# Varying a nanobody against cystathionine beta-lyase

The target is bacterial cystathionine beta-lyase.

Target sequence: MNVLSMHALIGAYSSDGRVWMEELKKVLESNINLVYSFFQNEVQGVSLRKPEGTYVVVPNFENWCKVHGRTFDELLRSGVEVGVLWRDGRQFHIPYGIRLALGLPTQKLEEVLHRLKQYVL

Starting nanobody, numbered sequentially rather than by an antibody scheme: QVQLQESGGGLVQAGGSLRLSCAASGTTFRNHRMGWYRQAPGKERELVASIFIPELTRYADSVKGRFTISRDNAKNTVYLQMNSLKPEDTAVYYCAVNKVEFGGTIEFKMYWGQGTQVTVSS

Predicted starting complex, target first:
């Protein structure tokens, strides 16, 4: 889901621009906590940097690929095959990074993380 | 302020069952790993069970098949169903949450309840 789609979703539930911005902030804060907790506690070999004013995270899978004997291309493809919208970080000069957008409802992100744990990581 | 309140402990005969509850305030369980730990006299505190999202649970080998952890997000509450209890399960049981905090670095901090006593008589 892109940023425009997320704004449209939040706006559909709110008639006040300030209320819309407050709800967006709550969703993004929840999603950041969820993703960091996931990669810290439920997966090994993945590193994350502190978020610095963006709601896009780029986990680094270099060690994960080494430990599991999988190539980065295999990893990237496996997430796409189970419906995970994530993007190759090499296009942004981040080798072994995969960009995750956090602009989606928290329940949907929980489903994504479950699929990643069960089928990919 | 994160606060965790356990309930449901007590005295039970071997082979019996108990259900522990842990209600939280000051944080949302949904986004964090929650767990039950126990500490018997003279022993170190040990993990009994943990839950993150509903399908990601873990259990100590000594309790697998007997204990079940679950969560009710609407009540912000975590449960531990304990069946087929043994005298060796006697301990103080603690609820805990592993919460991410963003300060100068990314840190994870454990917040603990006060504990509830479970005593299993032979």
């Amino acid at each position: 889901m892109n940023v425009l789609s997320m704004h449209a979703l939040i706006g559909a539930y709110s008639s006040d621009g300030r209320v819309w911005m407050e709800e967006l902030k709550k969703v993004l804060e929840s999603n950041i906590n969820l993703v960091y907790s996931f990669f810290q506690n439920e997966v090994q070999g993945v590193s994350l940097r502190k978020p610095e004013g963006t709601y896009v995270v780029v986990p680094n899978f270099e060690n994960w690929c080494k430990v599991h004997g999988r190539t980065f291309d295999e990893l990237l493809r496996s997430g796409v095959e189970v419906g995970v919208l994530w993007r190759d970080g090499r296009q942004f000069h981040i080798p072994y990074g995969i960009r995750l957008a956090l602009g989606l409802p928290t329940q949907k992100l929980e489903e994504v993380l479950h699929r990643l744990k069960q089928y990919v990581l | 302020q994160v606060q965790l309140q356990e309930s449901g402990g007590g005295l039970v005969q071997a082979g019996g069952s108990l259900r522990l509850s842990c209600a939280a305030s000051g944080t949302t369980f949904r986004n964090h790993r929650m767990g039950w730990y126990r500490q018997a006299p003279g022993k170190e505190r040990e993990l009994v069970a943990s839950i993150f999202i509903p399908e990601l649970t873990r259990y100590a080998d000594s309790v697998k098949g007997r204990f079940t952890i679950s969560r009710d997000n609407a009540k912000n509450t975590v449960y531990l169903q304990m069946n087929s209890l043994k005298p060796e399960d006697t301990a103080v049981y603690y609820c805990a949450v592993n919460k991410v905090e963003f300060g100068g670095t990314i840190e994870f901090k454990m917040y603990w309840g006060q504990g509830t006593q479970v005593t299993v008589s032979s």

All structures here are modeled, and every verdict on binding is a prediction drawn from them, not a measurement.

## Variant 1

R30K/L56E/G104W is a poorer predicted binder than the starting nanobody, which remains the working design. No reliable pose emerges, so only the old contacts offer clues. In CDR1, Arg30 forms a salt bridge with target Glu110, and in CDR2, Leu56 lies against target Glu42 and Lys117. A glutamate there might repel Glu42, while tryptophan adds bulk where CDR3's Gly104 grazes target Lys50.

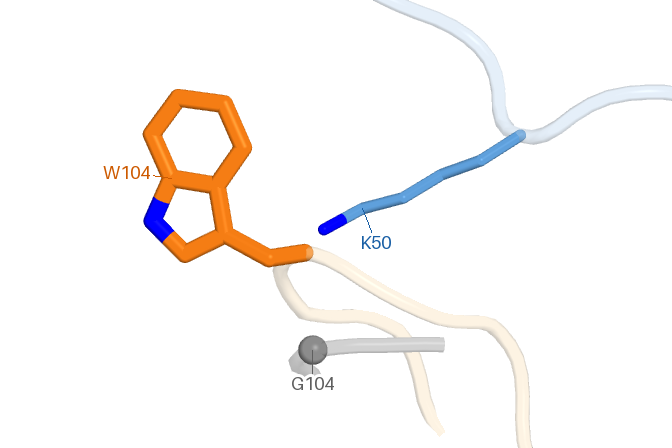
G104W near target Lys50, overlaid on the earlier pose, with the old side chain gray, the new one orange and target residues blue. The close-ups each come from a single predicted structure, whose polar contacts are dashed; only those that persist from model to model count as bonds in the text.

## Variant 2

R33K/F102W/G103R is expected to hurt, and the model cannot place it with confidence. In the working design, binder Arg33 rests on target Asn41, Phe102 sits among target Ile32, Tyr36 and Pro51, and the Gly103 backbone hydrogen-bonds to target Lys50. Enlarging two neighboring CDR3 residues may crowd this patch.

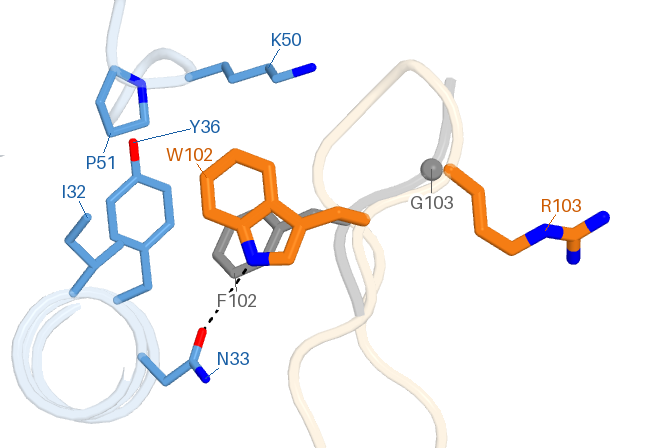
F102W and G103R with target Ile32, Asn33, Tyr36, Lys50 and Pro51.

## Variant 3

The predicted effect of R33Y/E55S is negative. The replacements remove charges from binder residues touching target Asn41 and His114, respectively. With no trustworthy pose, the contacts cannot explain the result.

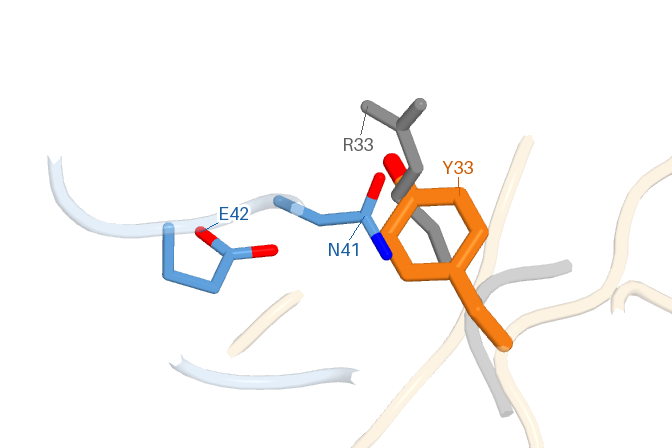
R33Y beside target Asn41 and Glu42.

## Variant 4

R33D/F52W/E55S/I106V is predicted to be deleterious, again without a dependable pose. Binder Phe52 lies on a target helix, against Leu34, Ser37, Phe38 and Glu42, where tryptophan may be too large. Aspartate at binder position 33 could also repel Glu42, and valine shortens the CDR3 side chain that reaches target Tyr36, Arg49 and Lys50.

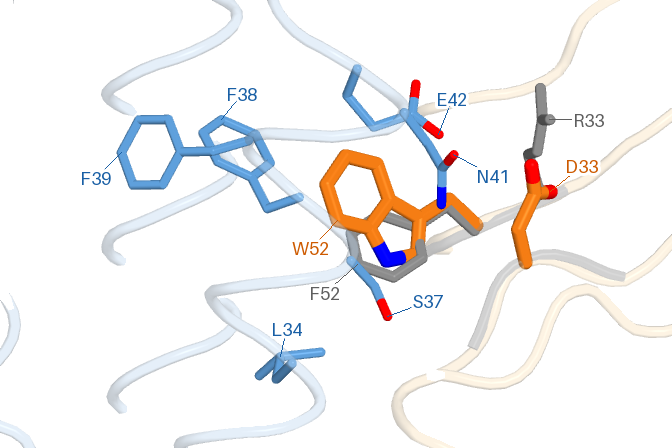
F52W and R33D overlaid on the earlier pose, with target Leu34, Ser37, Phe38, Asn41 and Glu42.

## Variant 5

N31H/F52L/R58K is a better predicted binder and becomes the working design. Binder Asn31 hydrogen-bonded to target Ser30 and Ser37; histidine instead nestles against Ser30, Leu34 and Thr106. Leu52 keeps the contacts with target Leu34, Ser37 and Phe38 but leaves Glu42, plausibly a neater fit to the nonpolar patch.

Lys58 trades arginine's salt bridge with target Glu42 for a hydrogen bond to the Asn41 backbone, escaping the like charge of target Lys117. Binder Arg30 also loses its salt bridge, so more ion pairs need not mean a better prediction.

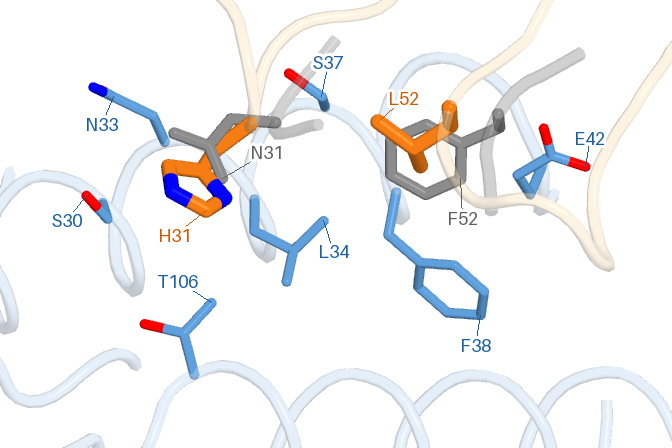
N31H and F52L with target Ser30, Leu34, Ser37, Phe38, Glu42 and Thr106.

## Variant 6

E55S/T105D is predicted to be beneficial, and both replacements are kept. Binder Glu55 merely leaned on target His114, whereas serine's short hydroxyl side chain also hydrogen-bonds to it. Binder position 105 has no lasting contact before or after. The new bond is thus the likelier explanation, although E55S did not rescue variants 3 and 4.

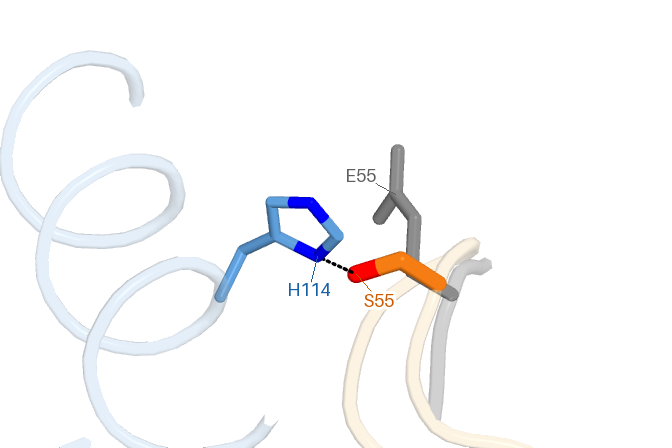
E55S beside target His114.

## Variant 7

R33L/G103Q/F108V is expected to hurt and is set aside. Binder Leu33 still touches target Asn41 but cannot form the salt bridge that arginine now makes with Glu42. Gln103 loses glycine's backbone bond to target Lys50. Val108 only brushes target Gln40, where phenylalanine covered Tyr36, Ser37 and Gln40. The pose shifts, and binder Asn98 loses its bond to target Asn41.

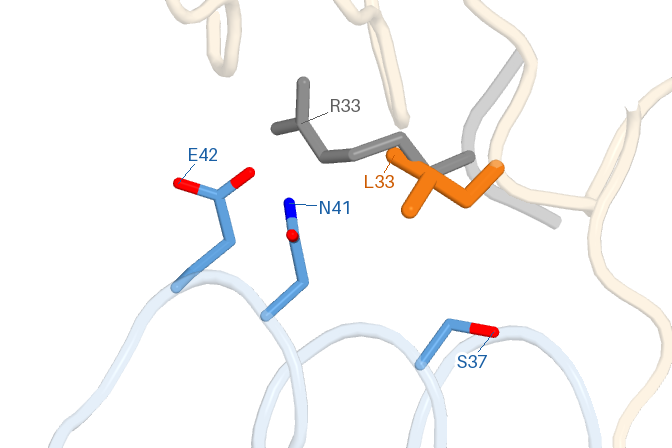
R33L with target Ser37, Asn41 and Glu42.

## Variant 8

H32Y/I106T is a much poorer predicted binder, with no credible pose. Binder His32 sits against target Asn33, where tyrosine may lack room. Ile106 spans target Tyr36, Leu48, Arg49 and Lys50, and threonine offers them less nonpolar surface. Which replacement matters is unresolved.

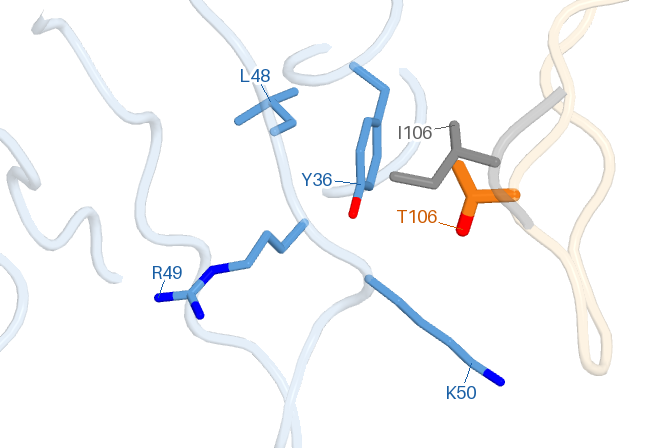
I106T with target Tyr36, Leu48, Arg49 and Lys50.

## Variant 9

H32L/R33Y/L56F/I106G has a strongly negative predicted effect and cannot be docked reliably. It alters the CDR1 contacts with target Asn33 and Asn41, removes the Ile106 side chain, and puts a ring where binder Leu56 fits among target Phe38, Glu42 and Lys117. The old contacts do not single out a cause.

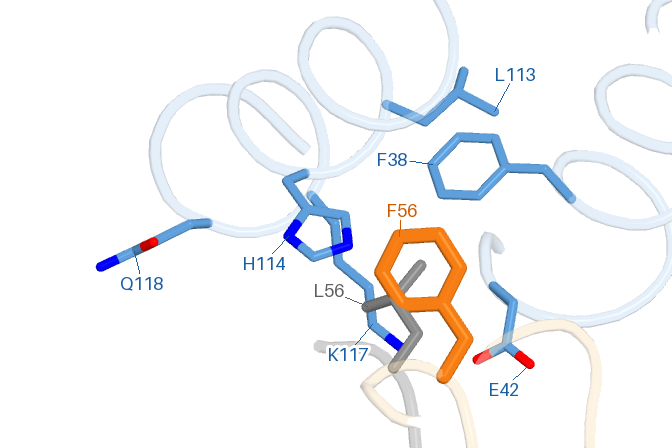
L56F with target Phe38, Glu42, Leu113, His114 and Lys117.

## Variant 10

L52N/V100H/F102V is expected to hurt badly, and its placement is uncertain. Asparagine at binder position 52 would put an amide against target Leu34 and Phe38, which offer no side-chain hydrogen bonds. In CDR3, histidine enlarges the residue on target Asn33, while valine shrinks the one on target Ile32, Tyr36 and Pro51.

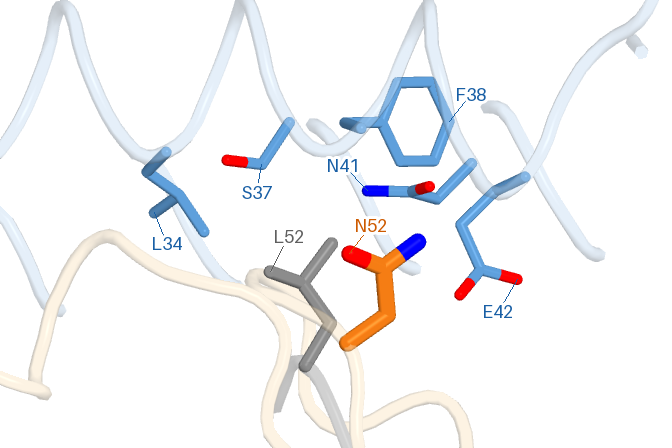
L52N overlaid on the earlier pose, with target Leu34, Ser37, Phe38, Asn41 and Glu42.

## Variant 11

R33Y/N98Q/F102I is expected to help and becomes the working design. Binder Tyr33 stays on target Asn41, giving up the Glu42 salt bridge. The longer Gln98 hydrogen-bonds to target Ser37 instead of Asn41. Ile102 keeps target Ile32 and Pro51, exchanging Tyr36 for Lys50.

New hydrogen bonds join binder His31 to target Glu110, and binder His32 and the Val100 backbone to target Asn33, suggesting better-seated loops. R33Y also appeared in variants 3 and 9, so its value may depend on its companions.

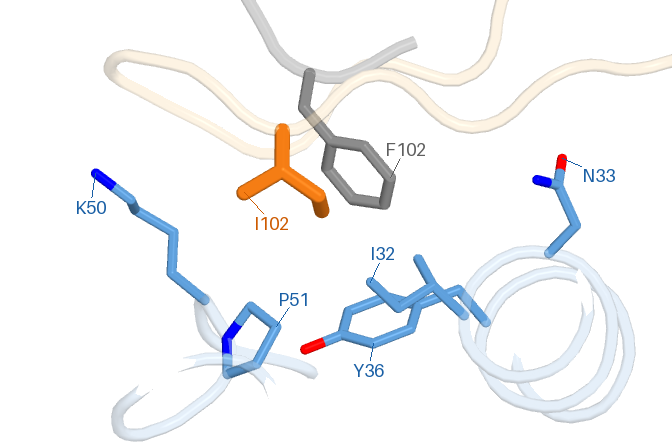
F102I with target Ile32, Asn33, Tyr36, Lys50 and Pro51.

## Variant 12

H31R/S50G/I53N/L56F is predicted to be strongly deleterious. Binder Arg31 gains a salt bridge with target Glu110 but leaves Ser30, and Asn53 scarcely reaches the Glu110 that isoleucine rested on. Binder position 50 makes no stable contact either way. Phe56 spreads onto target Glu42, Leu113 and His114, while binder Ser55 loses His114 altogether. The ring may be displacing that serine, so wider contact need not be a gain.

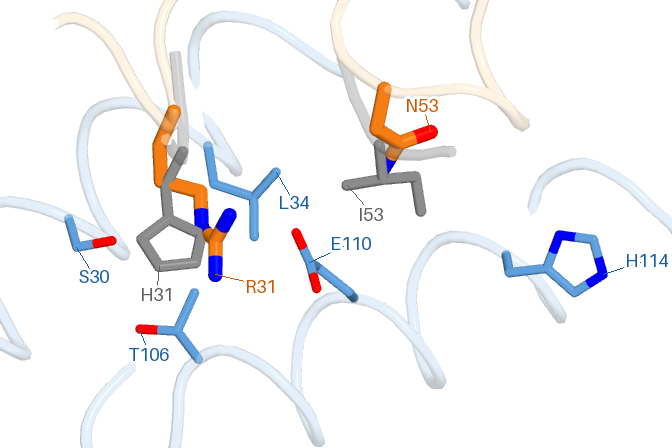
H31R and I53N with target Ser30, Leu34, Thr106, Glu110 and His114.

## Variant 13

H32N/L52F is a far poorer predicted binder. Binder Asn32 hardly meets target Asn33, which histidine both touched and hydrogen-bonded. Phe52 reaches the same target residues as leucine, so its bulk adds no partners. Binder Ser55 loses its packing on target His114, and a new salt bridge from Lys58 to target Glu42 apparently does not compensate.

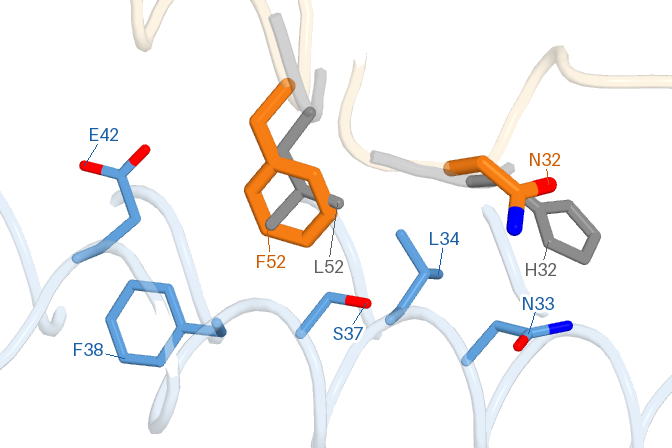
L52F and H32N with target Asn33, Leu34, Ser37, Phe38 and Glu42.

## Variant 14

The predicted effect of H32L/G103D/I106G/F108L is positive, and all four replacements enter the working design. Binder Leu32 stays against target Asn33 without a hydrogen bond, and Leu108 retains phenylalanine's contacts with target Tyr36 and Gln40. Asp103 loses the backbone bond to target Lys50, and Gly106 gives up nearly all of isoleucine's contacts.

The gain may come from CDR3 resettling: Val100 reaches target Pro51, Glu107 meets target Lys50, and Ile102 moves from those two residues toward target Glu29. H32L and I106G were both in variant 9, so context again seems to matter.

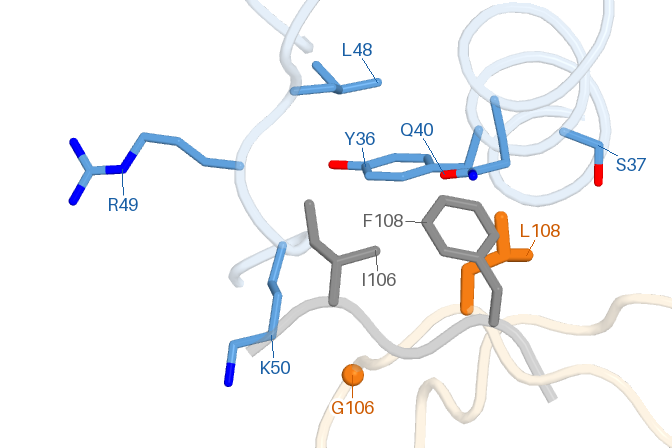
F108L and I106G with target Tyr36, Ser37, Gln40, Leu48, Arg49 and Lys50.

## Variant 15

L56M/D105P/E107R is expected to hurt and is dropped. Binder Met56 keeps leucine's partners and adds target Leu113, while position 105 still only skims target Lys50. Charge reversal is the likeliest problem, since binder Glu107 formed a salt bridge with Lys50 and arginine finds no steady partner. Val100 also slips off target Pro51.

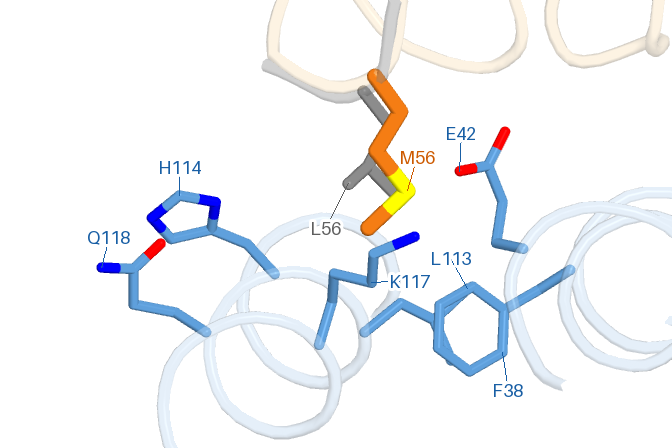
L56M with target Phe38, Glu42, Leu113, His114 and Lys117.

## Variant 16

T28I/T57I/D103E is predicted to be roughly neutral, so the working design stands. Binder positions 28 and 57 make no sustained contact as threonine or isoleucine. Glu103 comes near the like charge of target Glu29, without an evident net cost.

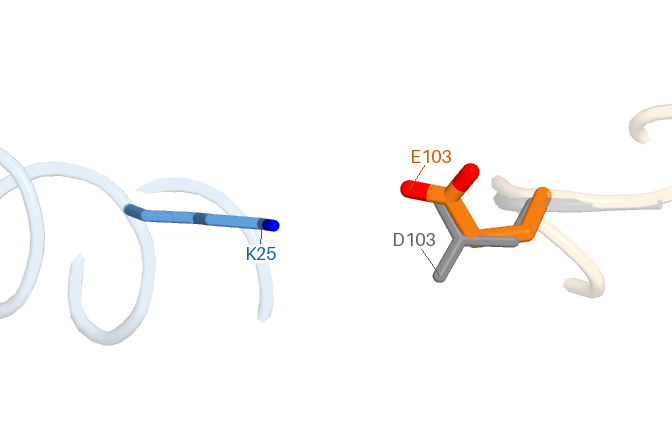
D103E with target Lys25.

## Variant 17

H31N/Y33Q has a large negative predicted effect. Binder His31 lay against target Ser30, Leu34 and Thr106 and hydrogen-bonded to Glu110; the smaller asparagine only grazes all four. Binder Gln33 gains a hydrogen bond to target Asn41 and touches Ser37, but Gln98 loses its bond to that serine. Asparagine may underfill its site while the two glutamines compete.

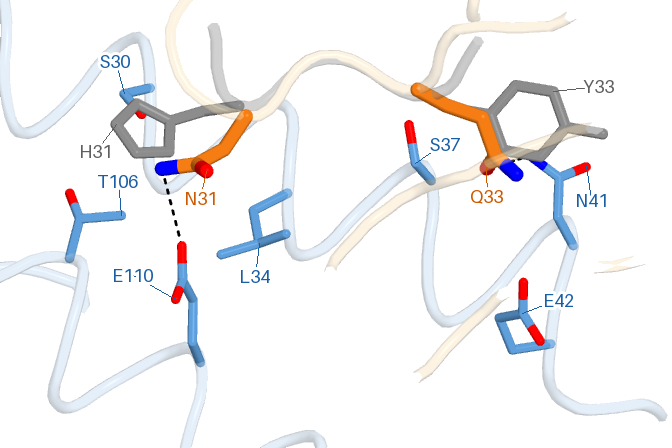
H31N and Y33Q with target Ser30, Leu34, Ser37, Asn41, Thr106 and Glu110.

## Variant 18

S55R/D103R/D105P is a poorer predicted binder and is not kept. Binder Arg55 preserves serine's bond to target His114 and adds a salt bridge with Glu111. Positions 103 and 105 still make little or no contact, yet neighboring Val100, Ile102 and Glu107 lose their packing on target Pro51, Glu29 and Lys50, respectively. Replacing two aspartates may reshape CDR3 enough to outweigh the new bridge.

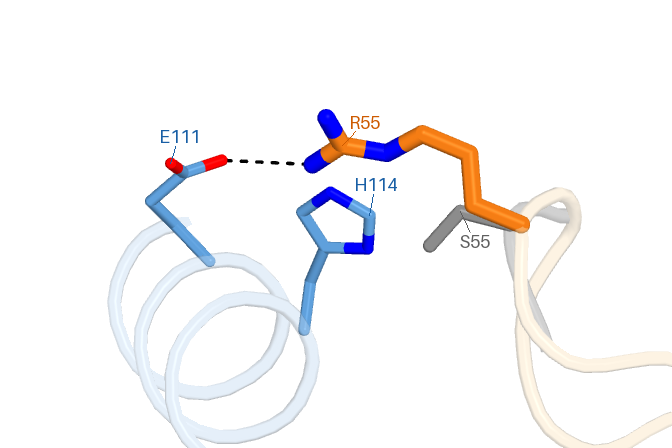
S55R with target Glu111 and His114.

## The final design and what the target favors

Variant 14 is the best overall, accumulating the replacements of variants 5, 6, 11 and 14. It is a far better predicted binder than the start, with a confidently modeled interface.

Final sequence: QVQLQESGGGLVQAGGSLRLSCAASGTTFRHLYMGWYRQAPGKERELVASILIPSLTKYADSVKGRFTISRDNAKNTVYLQMNSLKPEDTAVYYCAVQKVEIDGDGELKMYWGQGTQVTVSS

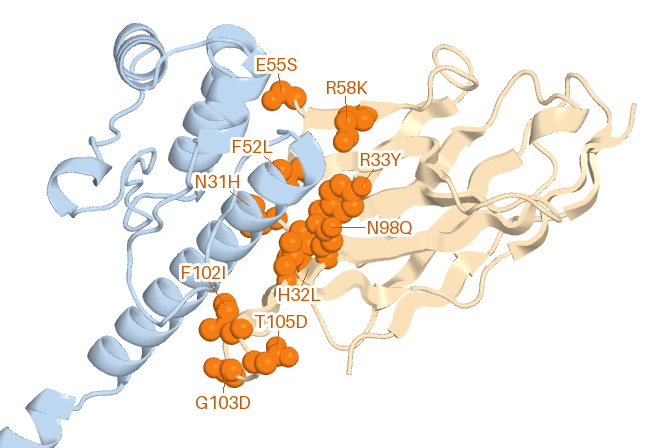
The final complex, with the target pale blue, the binder pale orange and side chains that differ from the start as orange spheres.

Because replacements came in groups, these preferences are inferences. Along the target helix from Glu29 to Glu42, the predictions favor aliphatic side chains of modest size: binder Leu52 on Leu34 and Phe38, Leu56 on Phe38 and Glu42, Leu32 on Asn33, Val100 and Ile102 around Ile32, and Leu108 on Tyr36 and Gln40. Binder Tyr33 covers target Asn41, while Gln98 and Lys58 supply hydrogen bonds around target Ser37 and Asn41.

At the helix bearing target Glu110 and His114, they favor histidine at binder position 31 to combine packing with a hydrogen bond, isoleucine at 53, and a hydrogen-bonding residue such as serine at 55. At the target's Lys50 loop, they favor an acidic binder residue 107, with glycine tolerated at 106 in the final CDR3.

The predictions argue against aromatic rings at binder positions 52 and 56, asparagine at 31, 32, 52 or 53, and a positive charge at 107. They also discourage adding a salt bridge at the expense of neighboring packing and hydrogen bonds.